Substitutions in a 63-residue minibinder against a Clostridium GNAT-family acetyltransferase

The target is an acetyltransferase of the GNAT family from Clostridium, and the sequence shown may be only one domain of it.

Target sequence: MRNIEITNGCSEDAPSIAALIYETEEYPEHEWGPYPKEKIIKKLEQLVQVKGNRYSYDRTKVIKIDNKVVGVLLTLRGNEIRKLTYNTYFKFIDFDRSFKNVICNVRNILSYIFFKECNINEYYIANLAVDKEYREFGIGKTLLEEAEDLAKEKGYNKISLLAKDRGIVRYYKKFKYNLENMNHLKMVKFI

Starting minibinder: MSMSKEALELLAAMMRAAEDEDEDEIDDLFEEMDPRDMDAFFEFLKENAGTNPEEVVIEALFS

Modelled complex:
Amino acid sequence: MRNIEITNGCSEDAPSIAALIYETEEYPEHEWGPYPKEKIIKKLEQLVQVKGNRYSYDRTKVIKIDNKVVGVLLTLRGNEIRKLTYNTYFKFIDFDRSFKNVICNVRNILSYIFFKECNINEYYIANLAVDKEYREFGIGKTLLEEAEDLAKEKGYNKISLLAKDRGIVRYYKKFKYNLENMNHLKMVKFI
Amino acid sequence: MSMSKEALELLAAMMRAAEDEDEDEIDDLFEEMDPRDMDAFFEFLKENAGTNPEEVVIEALFS
Repeated sequence: MRNIEITNGCSEDAPSIAALIYETEEYPEHEWGPYPKEKIIKKLEQLVQVKGNRYSYDRTKVIKIDNKVVGVLLTLRGNEIRKLTYNTYFKFIDFDRSFKNVICNVRNILSYIFFKECNINEYYIANLAVDKEYREFGIGKTLLEEAEDLAKEKGYNKISLLAKDRGIVRYYKKFKYNLENMNHLKMVKFI
Repeated sequence: MSMSKEALELLAAMMRAAEDEDEDEIDDLFEEMDPRDMDAFFEFLKENAGTNPEEVVIEALFS
């Protein structure tokens, strides 16, 4: 019998969570450092395993089918996201003191100062990823509904995300998200 | 821990470049920083990036 469950992410899920999160970024070397895929995933795994950063396992929900992680949802509170993001860039510097890595993260810190990823009163979907072999199982919809339930549980009436392209915009419009900002394809839903 | 005036001026220029999305200029300016200022620079960023960085940089430049 197939066992399907949604649970809180745990530190043992970190390899699977990191691999799924990696696939959500269009420019992983710009965001996570100038390294091959496998090294970036290992660095993300180190972040997922520990609390206090934007990728921390305790900010995730996972879906498992037959004990395989096939979906991940990472959400952040609007009033925490900036501090968590700066902490993340500083941890990347701590992990690797090479000049190429340091300047990448200094540049990202300074650029983030001028970037309003979400408002303080929003519940933010930072990453929603589904294993490509399992995309026809409705996992994306299930994770999105979980994000909205979490937002309500935590007292938010507004949930937001940044869509990486127009295909993703069309996807979220089917779930009654509206495009608020064309610059970064920011989408919002009142819940 | 105080940064030199030269380091503060570099940081201000880097922030203007960041606002203009000129990433190559950020890299060039960071390469000009005196290594002796580097610890103070990182501590300044750690203390101030998560609050209101524009006000803090302005205060530092005019204090």

Nothing here was measured in a lab: the structures are computed models, and each effect was called from a structure prediction model's own score for the interface.

The first mutant had aspartate in place of Glu23, and its predicted binding was unchanged, so the starting design remained the incumbent. Glu23 sits on the binder's helix 2, where it hydrogen-bonded to the target's His30, touched His30 and Arg107, and formed a salt bridge with Arg107. Asp23 kept the hydrogen bond to His30 and stayed against Arg107, though the salt bridge was no longer seen. Aspartate is shorter but carries the same negative charge, which probably explains why so little was lost.

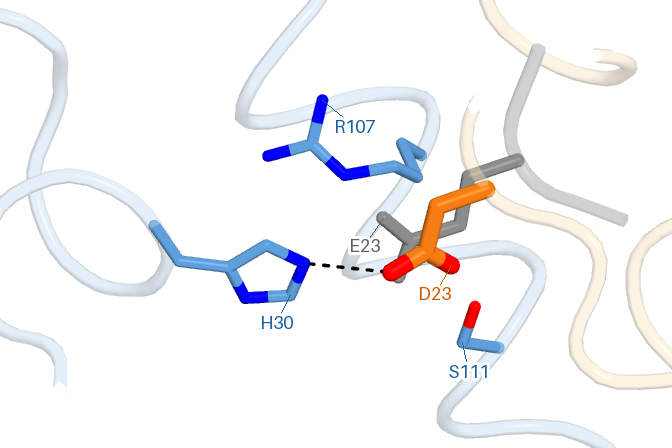
Close-up of aspartate in place of Glu23, with the old side chain in gray, the new one in orange and the target's His30, Arg107 and Ser111 in blue. Each close-up shows one of several predicted models, with close polar atoms joined by dashes; the discussion ignores those that don't recur across predictions.

Next came valine in place of Ala18, on helix 1. This substitution is expected to reduce affinity by a large margin, and the incumbent stayed. Ala18 lay against Leu110 and Phe114 of the target. With valine there, the model could not settle on a reliable placement for the binder, so there are no new contacts to read. Valine is just as greasy as alanine but bulkier, so the likely problem is a lack of room.

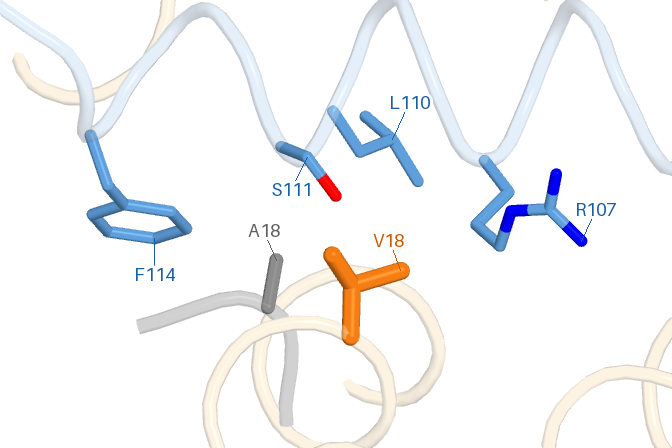
Close-up of valine in place of Ala18, with the target's Arg107, Leu110, Ser111 and Phe114.

Another mutant combined asparagine in place of Asp27, arginine in place of Phe30 and lysine in place of Phe42. Predicted binding was heavily reduced, and the incumbent was kept. In the incumbent, Asp27 on helix 2 touched Ile103 and formed a salt bridge with Arg107. Phe30, also on helix 2, covered Phe99, Val102, Ile103 and Val106, while Phe42 on helix 3 touched Val102. No trustworthy pose came out for the mutant. Putting positive charges where two aromatic rings had met a greasy surface probably did harm, but the three substitutions cannot be separated.

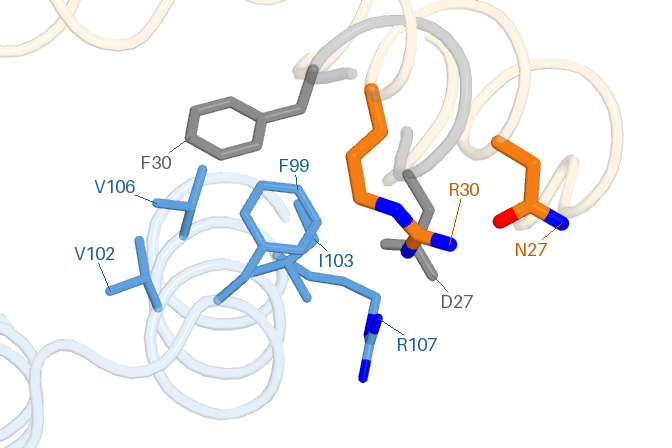
Close-up of arginine in place of Phe30 and asparagine in place of Asp27, laid onto the earlier design's pose, with the target's Phe99, Val102, Ile103, Val106 and Arg107.

The mutant after that carried tyrosine in place of Met15, leucine in place of Glu19 and isoleucine in place of Asp27. It is expected to bind far more weakly than the incumbent, which therefore stayed. On helix 1, Met15 had touched Ile113 and Phe114, and Tyr15 touched Leu110 and Ile113 instead. Leu19 held the same contact with Phe114 that Glu19 had. Ile27 still met Ile103 but, being uncharged, could not keep the salt bridge with Arg107. That loss may be part of the answer, though no single substitution can be blamed.

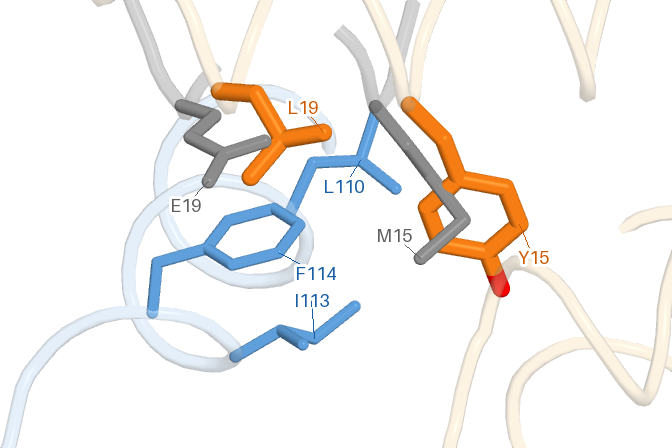
Close-up of tyrosine in place of Met15 and leucine in place of Glu19, with the target's Leu110, Ile113 and Phe114.

Tyrosine in place of Glu23, leucine in place of Ile26 and tryptophan in place of Phe42 were then tried together. Again affinity is predicted to fall a long way, and the incumbent held. Glu23 had its polar contacts with His30 and Arg107, Ile26 on helix 2 rested on Arg107, and Phe42 touched Val102. The model gave no dependable arrangement for the mutant, so its contacts say nothing about which change hurt. One plausible factor is the loss of the negative charge at position 23 next to Arg107.

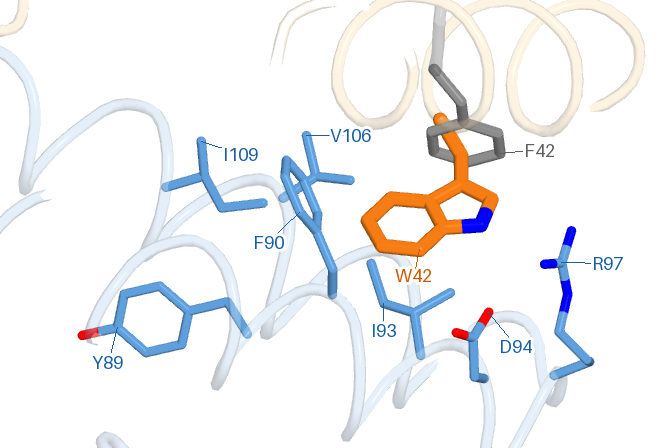
Close-up of tryptophan in place of Phe42, with the target's Tyr89, Phe90, Ile93, Asp94, Arg97, Val106 and Ile109.

A single substitution followed, phenylalanine in place of Glu19. Predicted binding was much reduced, leaving the incumbent where it was. Glu19, on helix 1, touched the target's Phe114, and Phe19 touched the same residue. Two aromatic rings side by side might look like an upgrade, yet the prediction went firmly the other way, and the contacts do not explain why.

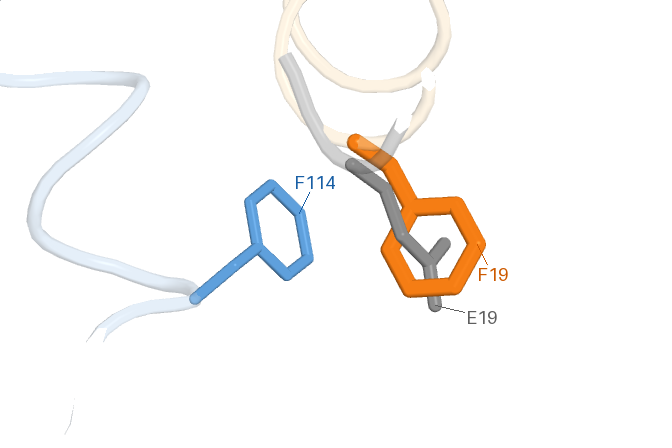
Close-up of phenylalanine in place of Glu19, with the target's Phe114.

Another triple mutant had leucine in place of Met15, tryptophan in place of Phe42 and asparagine in place of Lys46. It is expected to reduce affinity greatly, and the incumbent was retained. Met15 had touched Ile113 and Phe114, Phe42 had touched Val102, and Lys46, on helix 3, had lain along Phe90. No firm pose was predicted for the mutant. Asparagine is shorter than lysine and may not reach Phe90 as well, but the result belongs to all three substitutions jointly.

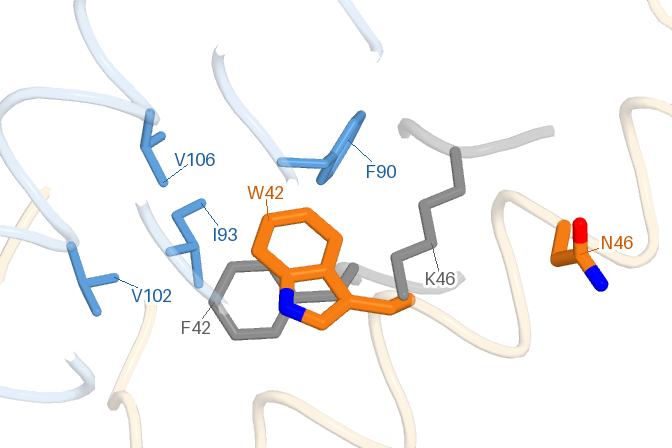
Close-up of tryptophan in place of Phe42 and asparagine in place of Lys46, laid onto the earlier design's pose, with the target's Phe90, Ile93, Val102 and Val106.

Isoleucine in place of Phe42 was tested by itself. Predicted binding improved, and this mutant became the new incumbent. Phe42 had touched Val102, whereas Ile42 sat against Ile93 and Arg97. Neighbors on the binder's helix 3 gained contacts too: Met38 with Phe99, Leu45 with Val106, and Asp39 through a salt bridge with Arg97. A smaller greasy side chain at position 42 probably let the rest of the helix fit more closely.

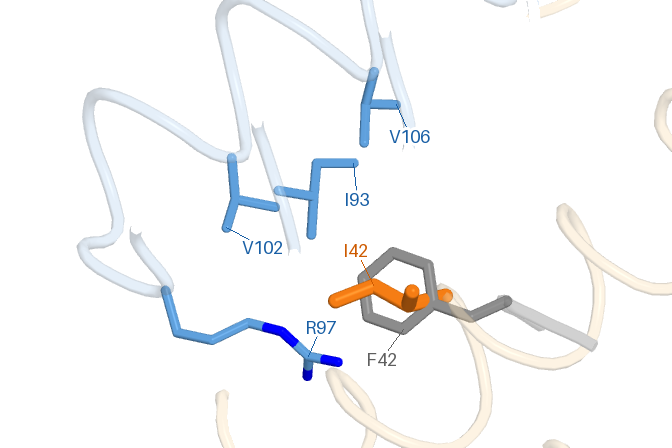
Close-up of isoleucine in place of Phe42, with the target's Ile93, Arg97, Val102 and Val106.

On that background, leucine was placed at position 30 in place of Phe30. Predicted binding was unchanged, so the incumbent, with Phe30, was carried on. Phe30 had covered Phe99, Val102, Ile103 and Val106. Leu30 kept Ile103 and Val106, gave up the other two and picked up Arg107. Around it, Met38 moved from Phe99 to Val102, Asp27 lost Ile103 and Ile42 lost Ile93. Both side chains are large and greasy, which fits a result near even.

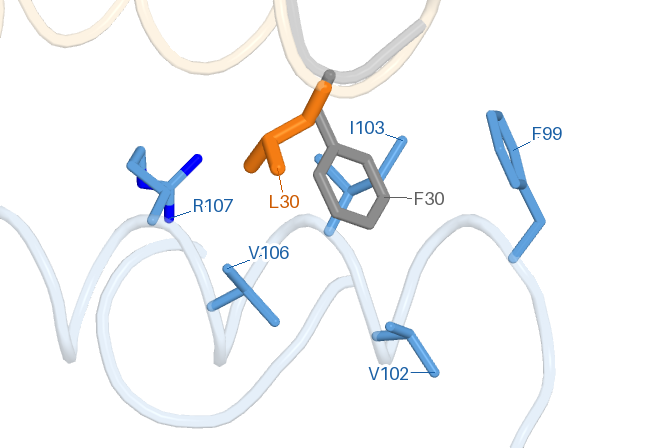
Close-up of leucine in place of Phe30, with the target's Phe99, Val102, Ile103, Val106 and Arg107.

Leucine in place of Ala49, in the loop between helices 3 and 4, came next. The substitution is expected to enhance affinity, and the mutant took over as the incumbent. Ala49 had touched Tyr86 and Phe90, while Leu49 touched Tyr86 and Ile113. Nearby on helix 4, Glu54 gained a salt bridge with Arg82 and a hydrogen bond to Tyr86, although Pro53 lost its contact with Ile113. The longer greasy side chain probably fills space that alanine left empty.

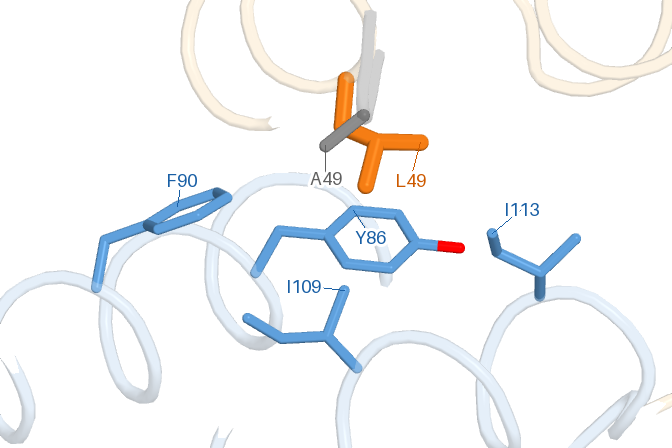
Close-up of leucine in place of Ala49, with the target's Tyr86, Phe90, Ile109 and Ile113.

With Ile42 and Leu49 both in place, leucine in place of Phe30 was tried again. Once more the predicted binding was level with the incumbent, which kept its phenylalanine. Leu30 again exchanged Phe99 and Val102 for Arg107 while holding Ile103 and Val106. Elsewhere, Phe41 gained Leu110, Ile42 gained Val106 and Asp27 shifted from Ile103 to Arg107, but Leu11 lost Leu110 and Met15 lost Ile113. Gains and losses appear to have roughly cancelled.

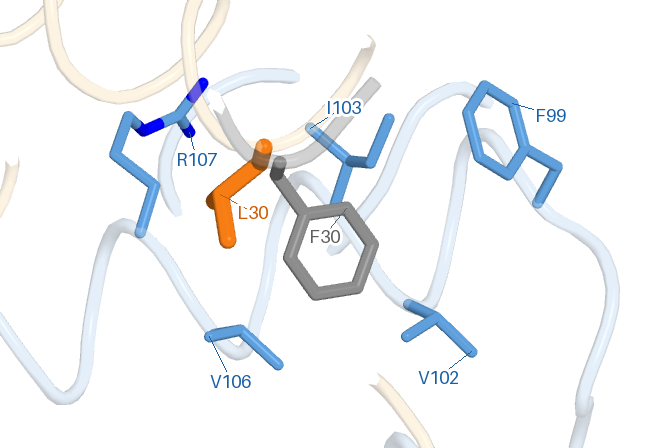
Close-up of leucine in place of Phe30, with the target's Phe99, Val102, Ile103, Val106 and Arg107.

The following mutant had proline in place of Glu23. No real change in affinity is expected from it, and the incumbent stayed. Glu23 had hydrogen-bonded to His30 and touched Arg107. Pro23, with no side-chain group able to make such a bond, kept only the contact with Arg107, and Asp27 gained a contact with the same arginine. The hydrogen bond to His30 therefore seems to have been worth little in the prediction.

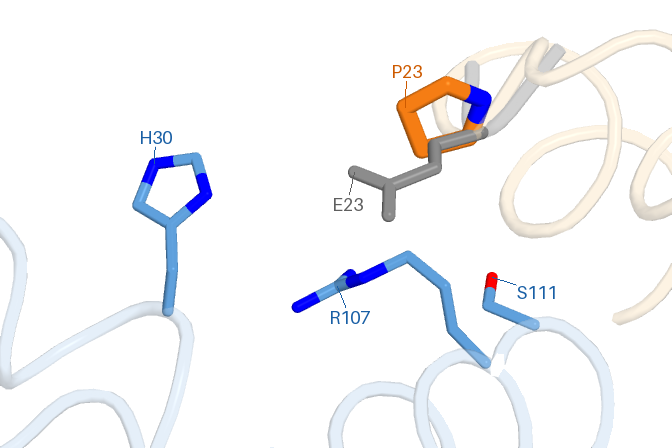
Close-up of proline in place of Glu23, with the target's His30, Arg107 and Ser111.

Arginine in place of Glu19, leucine in place of Phe30 and threonine in place of Phe41 were then combined. Predicted binding was improved, and this mutant became the incumbent. Arg19 kept the contact with Phe114 that Glu19 had made. Leu30 behaved as before, trading Phe99 and Val102 for Arg107. Phe41, on helix 3, had touched Val106, while Thr41 made no lasting contact with the target. Met15 gained Leu110 but lost Ile113, Ile42 gained Val106 and Leu45 gained Ile109, while Leu11 lost Leu110 and Asp27 lost Ile103. Since Leu30 alone had been neutral on this very background, the gain probably needed Arg19, Thr41 or some combination, and nothing here tells these apart.

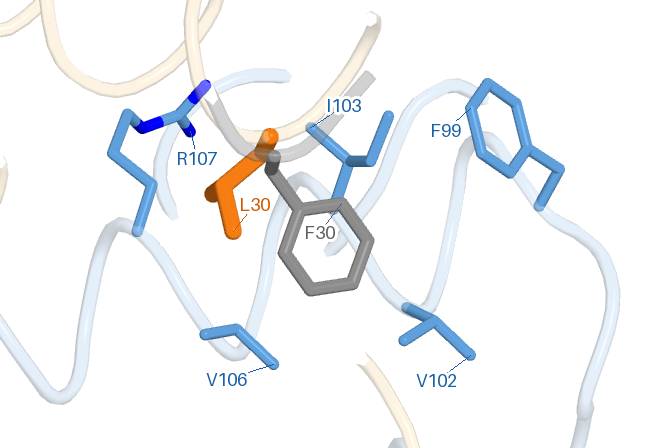
Close-up of leucine in place of Phe30, with the target's Phe99, Val102, Ile103, Val106 and Arg107.

Valine in place of Leu49 was the next substitution. Predicted affinity held steady, and the incumbent kept its leucine. Leu49 touched Tyr86, Phe90, Ile109 and Ile113, and Val49 kept all of these except Ile109. Valine is a little smaller but equally greasy, which is likely why the swap was tolerated.

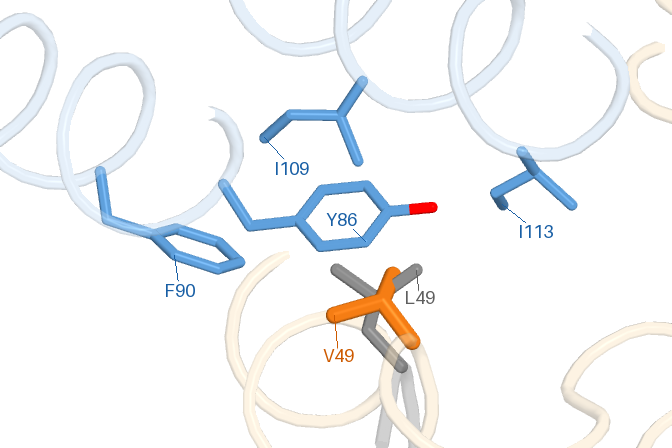
Close-up of valine in place of Leu49, with the target's Tyr86, Phe90, Ile109 and Ile113.

Phenylalanine was then put back in place of Leu30. This time predicted binding was reduced, and the incumbent remained. Phe30 recovered Val102 and kept Ile103 and Val106, but lost Arg107. Leu11 gained Leu110 and Met38 gained Phe99, while Ile42 lost Val106 and Leu45 lost Ile109. The bulkier ring probably fits less well alongside the helix 3 residues of this newer design, even though the two side chains had been interchangeable earlier.

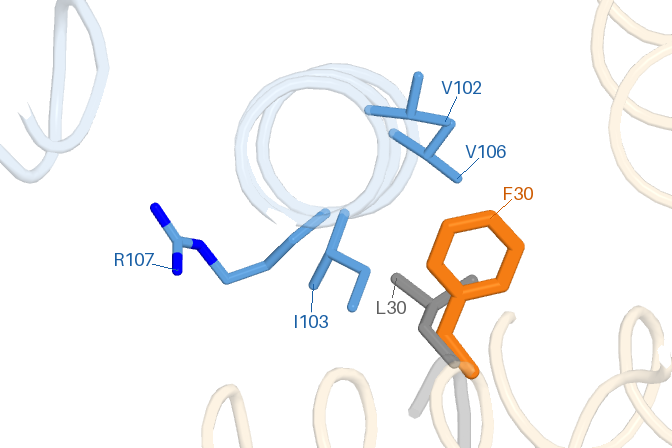
Close-up of phenylalanine in place of Leu30, with the target's Val102, Ile103, Val106 and Arg107.

Tryptophan in place of Met38, on helix 3, is expected to reduce affinity, so the incumbent was kept. Met38 touched only Val102, and Trp38 touched Phe99, Val102 and Ile103. Against that, Ile42 lost Val106 and Leu45 lost Ile109. The large ring probably won its own contacts at the expense of its neighbors'.

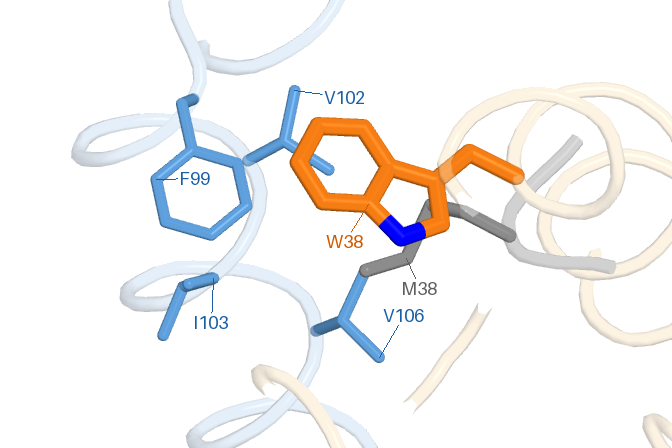
Close-up of tryptophan in place of Met38, with the target's Phe99, Val102, Ile103 and Val106.

One more mutant joined aspartate in place of Glu23, glutamine in place of Leu30 and alanine in place of Leu49. Predicted binding was reduced, and the incumbent stood. Glu23 had hydrogen-bonded to His30 and Ser111 and touched Arg107, but Asp23 held no steady contact. Gln30 met Ile103 and Arg107 only weakly and lost Val106. Ala49 kept Tyr86, partly through a hydrogen bond from its backbone, and lost Phe90, Ile109 and Ile113. Less greasy surface at positions 30 and 49 is a reasonable explanation, though the shares cannot be divided.

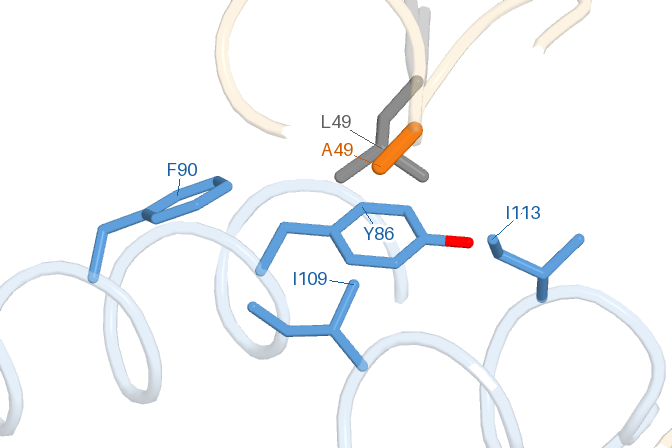
Close-up of alanine in place of Leu49, with the target's Tyr86, Phe90, Ile109 and Ile113.

That left the mutant with Arg19, Leu30 and Thr41, which also carried Ile42 and Leu49, as the best design overall. Its predicted binding was far better than that of the starting minibinder, and the model was confident in its interface.

Best design: MSMSKEALELLAAMMRAARDEDEDEIDDLLEEMDPRDMDATIEFLKENLGTNPEEVVIEALFS

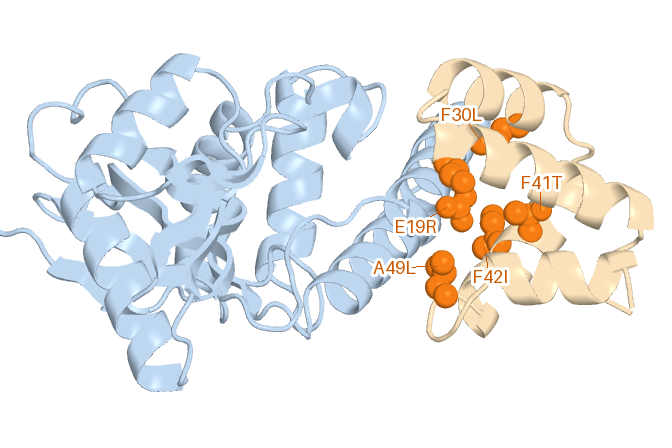
The whole final complex, with the target in pale blue, the binder in pale orange and the side chains that differ from the starting design as orange spheres.

What this target wants, as far as the predictions go, is a compact greasy face set against its helices, with charge kept to the rim. The center of the site is formed by the target's Phe90, Val102, Ile103, Val106, Ile109, Leu110, Ile113 and Phe114. The binder meets it with Met14, Met15 and Ala18 from helix 1, Leu30 from helix 2, Met38, Ile42 and Leu45 from helix 3, and Leu49 from the loop.

Size matters as much as greasiness. Position 18 favors something as small as alanine, since valine alone was heavily penalized. Position 42 favors isoleucine over phenylalanine, and tryptophan and lysine appeared there only in failing combinations. Position 38 favors methionine over tryptophan. Position 49 favors leucine or valine, with alanine weaker when leucine first replaced it. At position 30, leucine and phenylalanine were equal at first, but leucine was preferred in the later design, and the polar arginine and glutamine turned up only in mutants that lost.

Around the edge, the target's Arg107 makes acidic residues attractive. Asp27 is worth keeping, because both mutants that replaced it did far worse, though always with other changes present. Position 23 is more forgiving: aspartate and proline each matched glutamate when tested alone. At position 19, beside Phe114, the predictions favor a charged side chain. Phenylalanine alone was much worse, and arginine arrived in a winning combination whose credit is shared. Threonine at position 41 carries the same uncertainty.

The main things to avoid are extra bulk where the helices already sit close, charged or polar groups facing the greasy center, and judging a substitution by its own contacts alone. Trp38 touched more of the target than Met38 did and was still predicted to bind less well.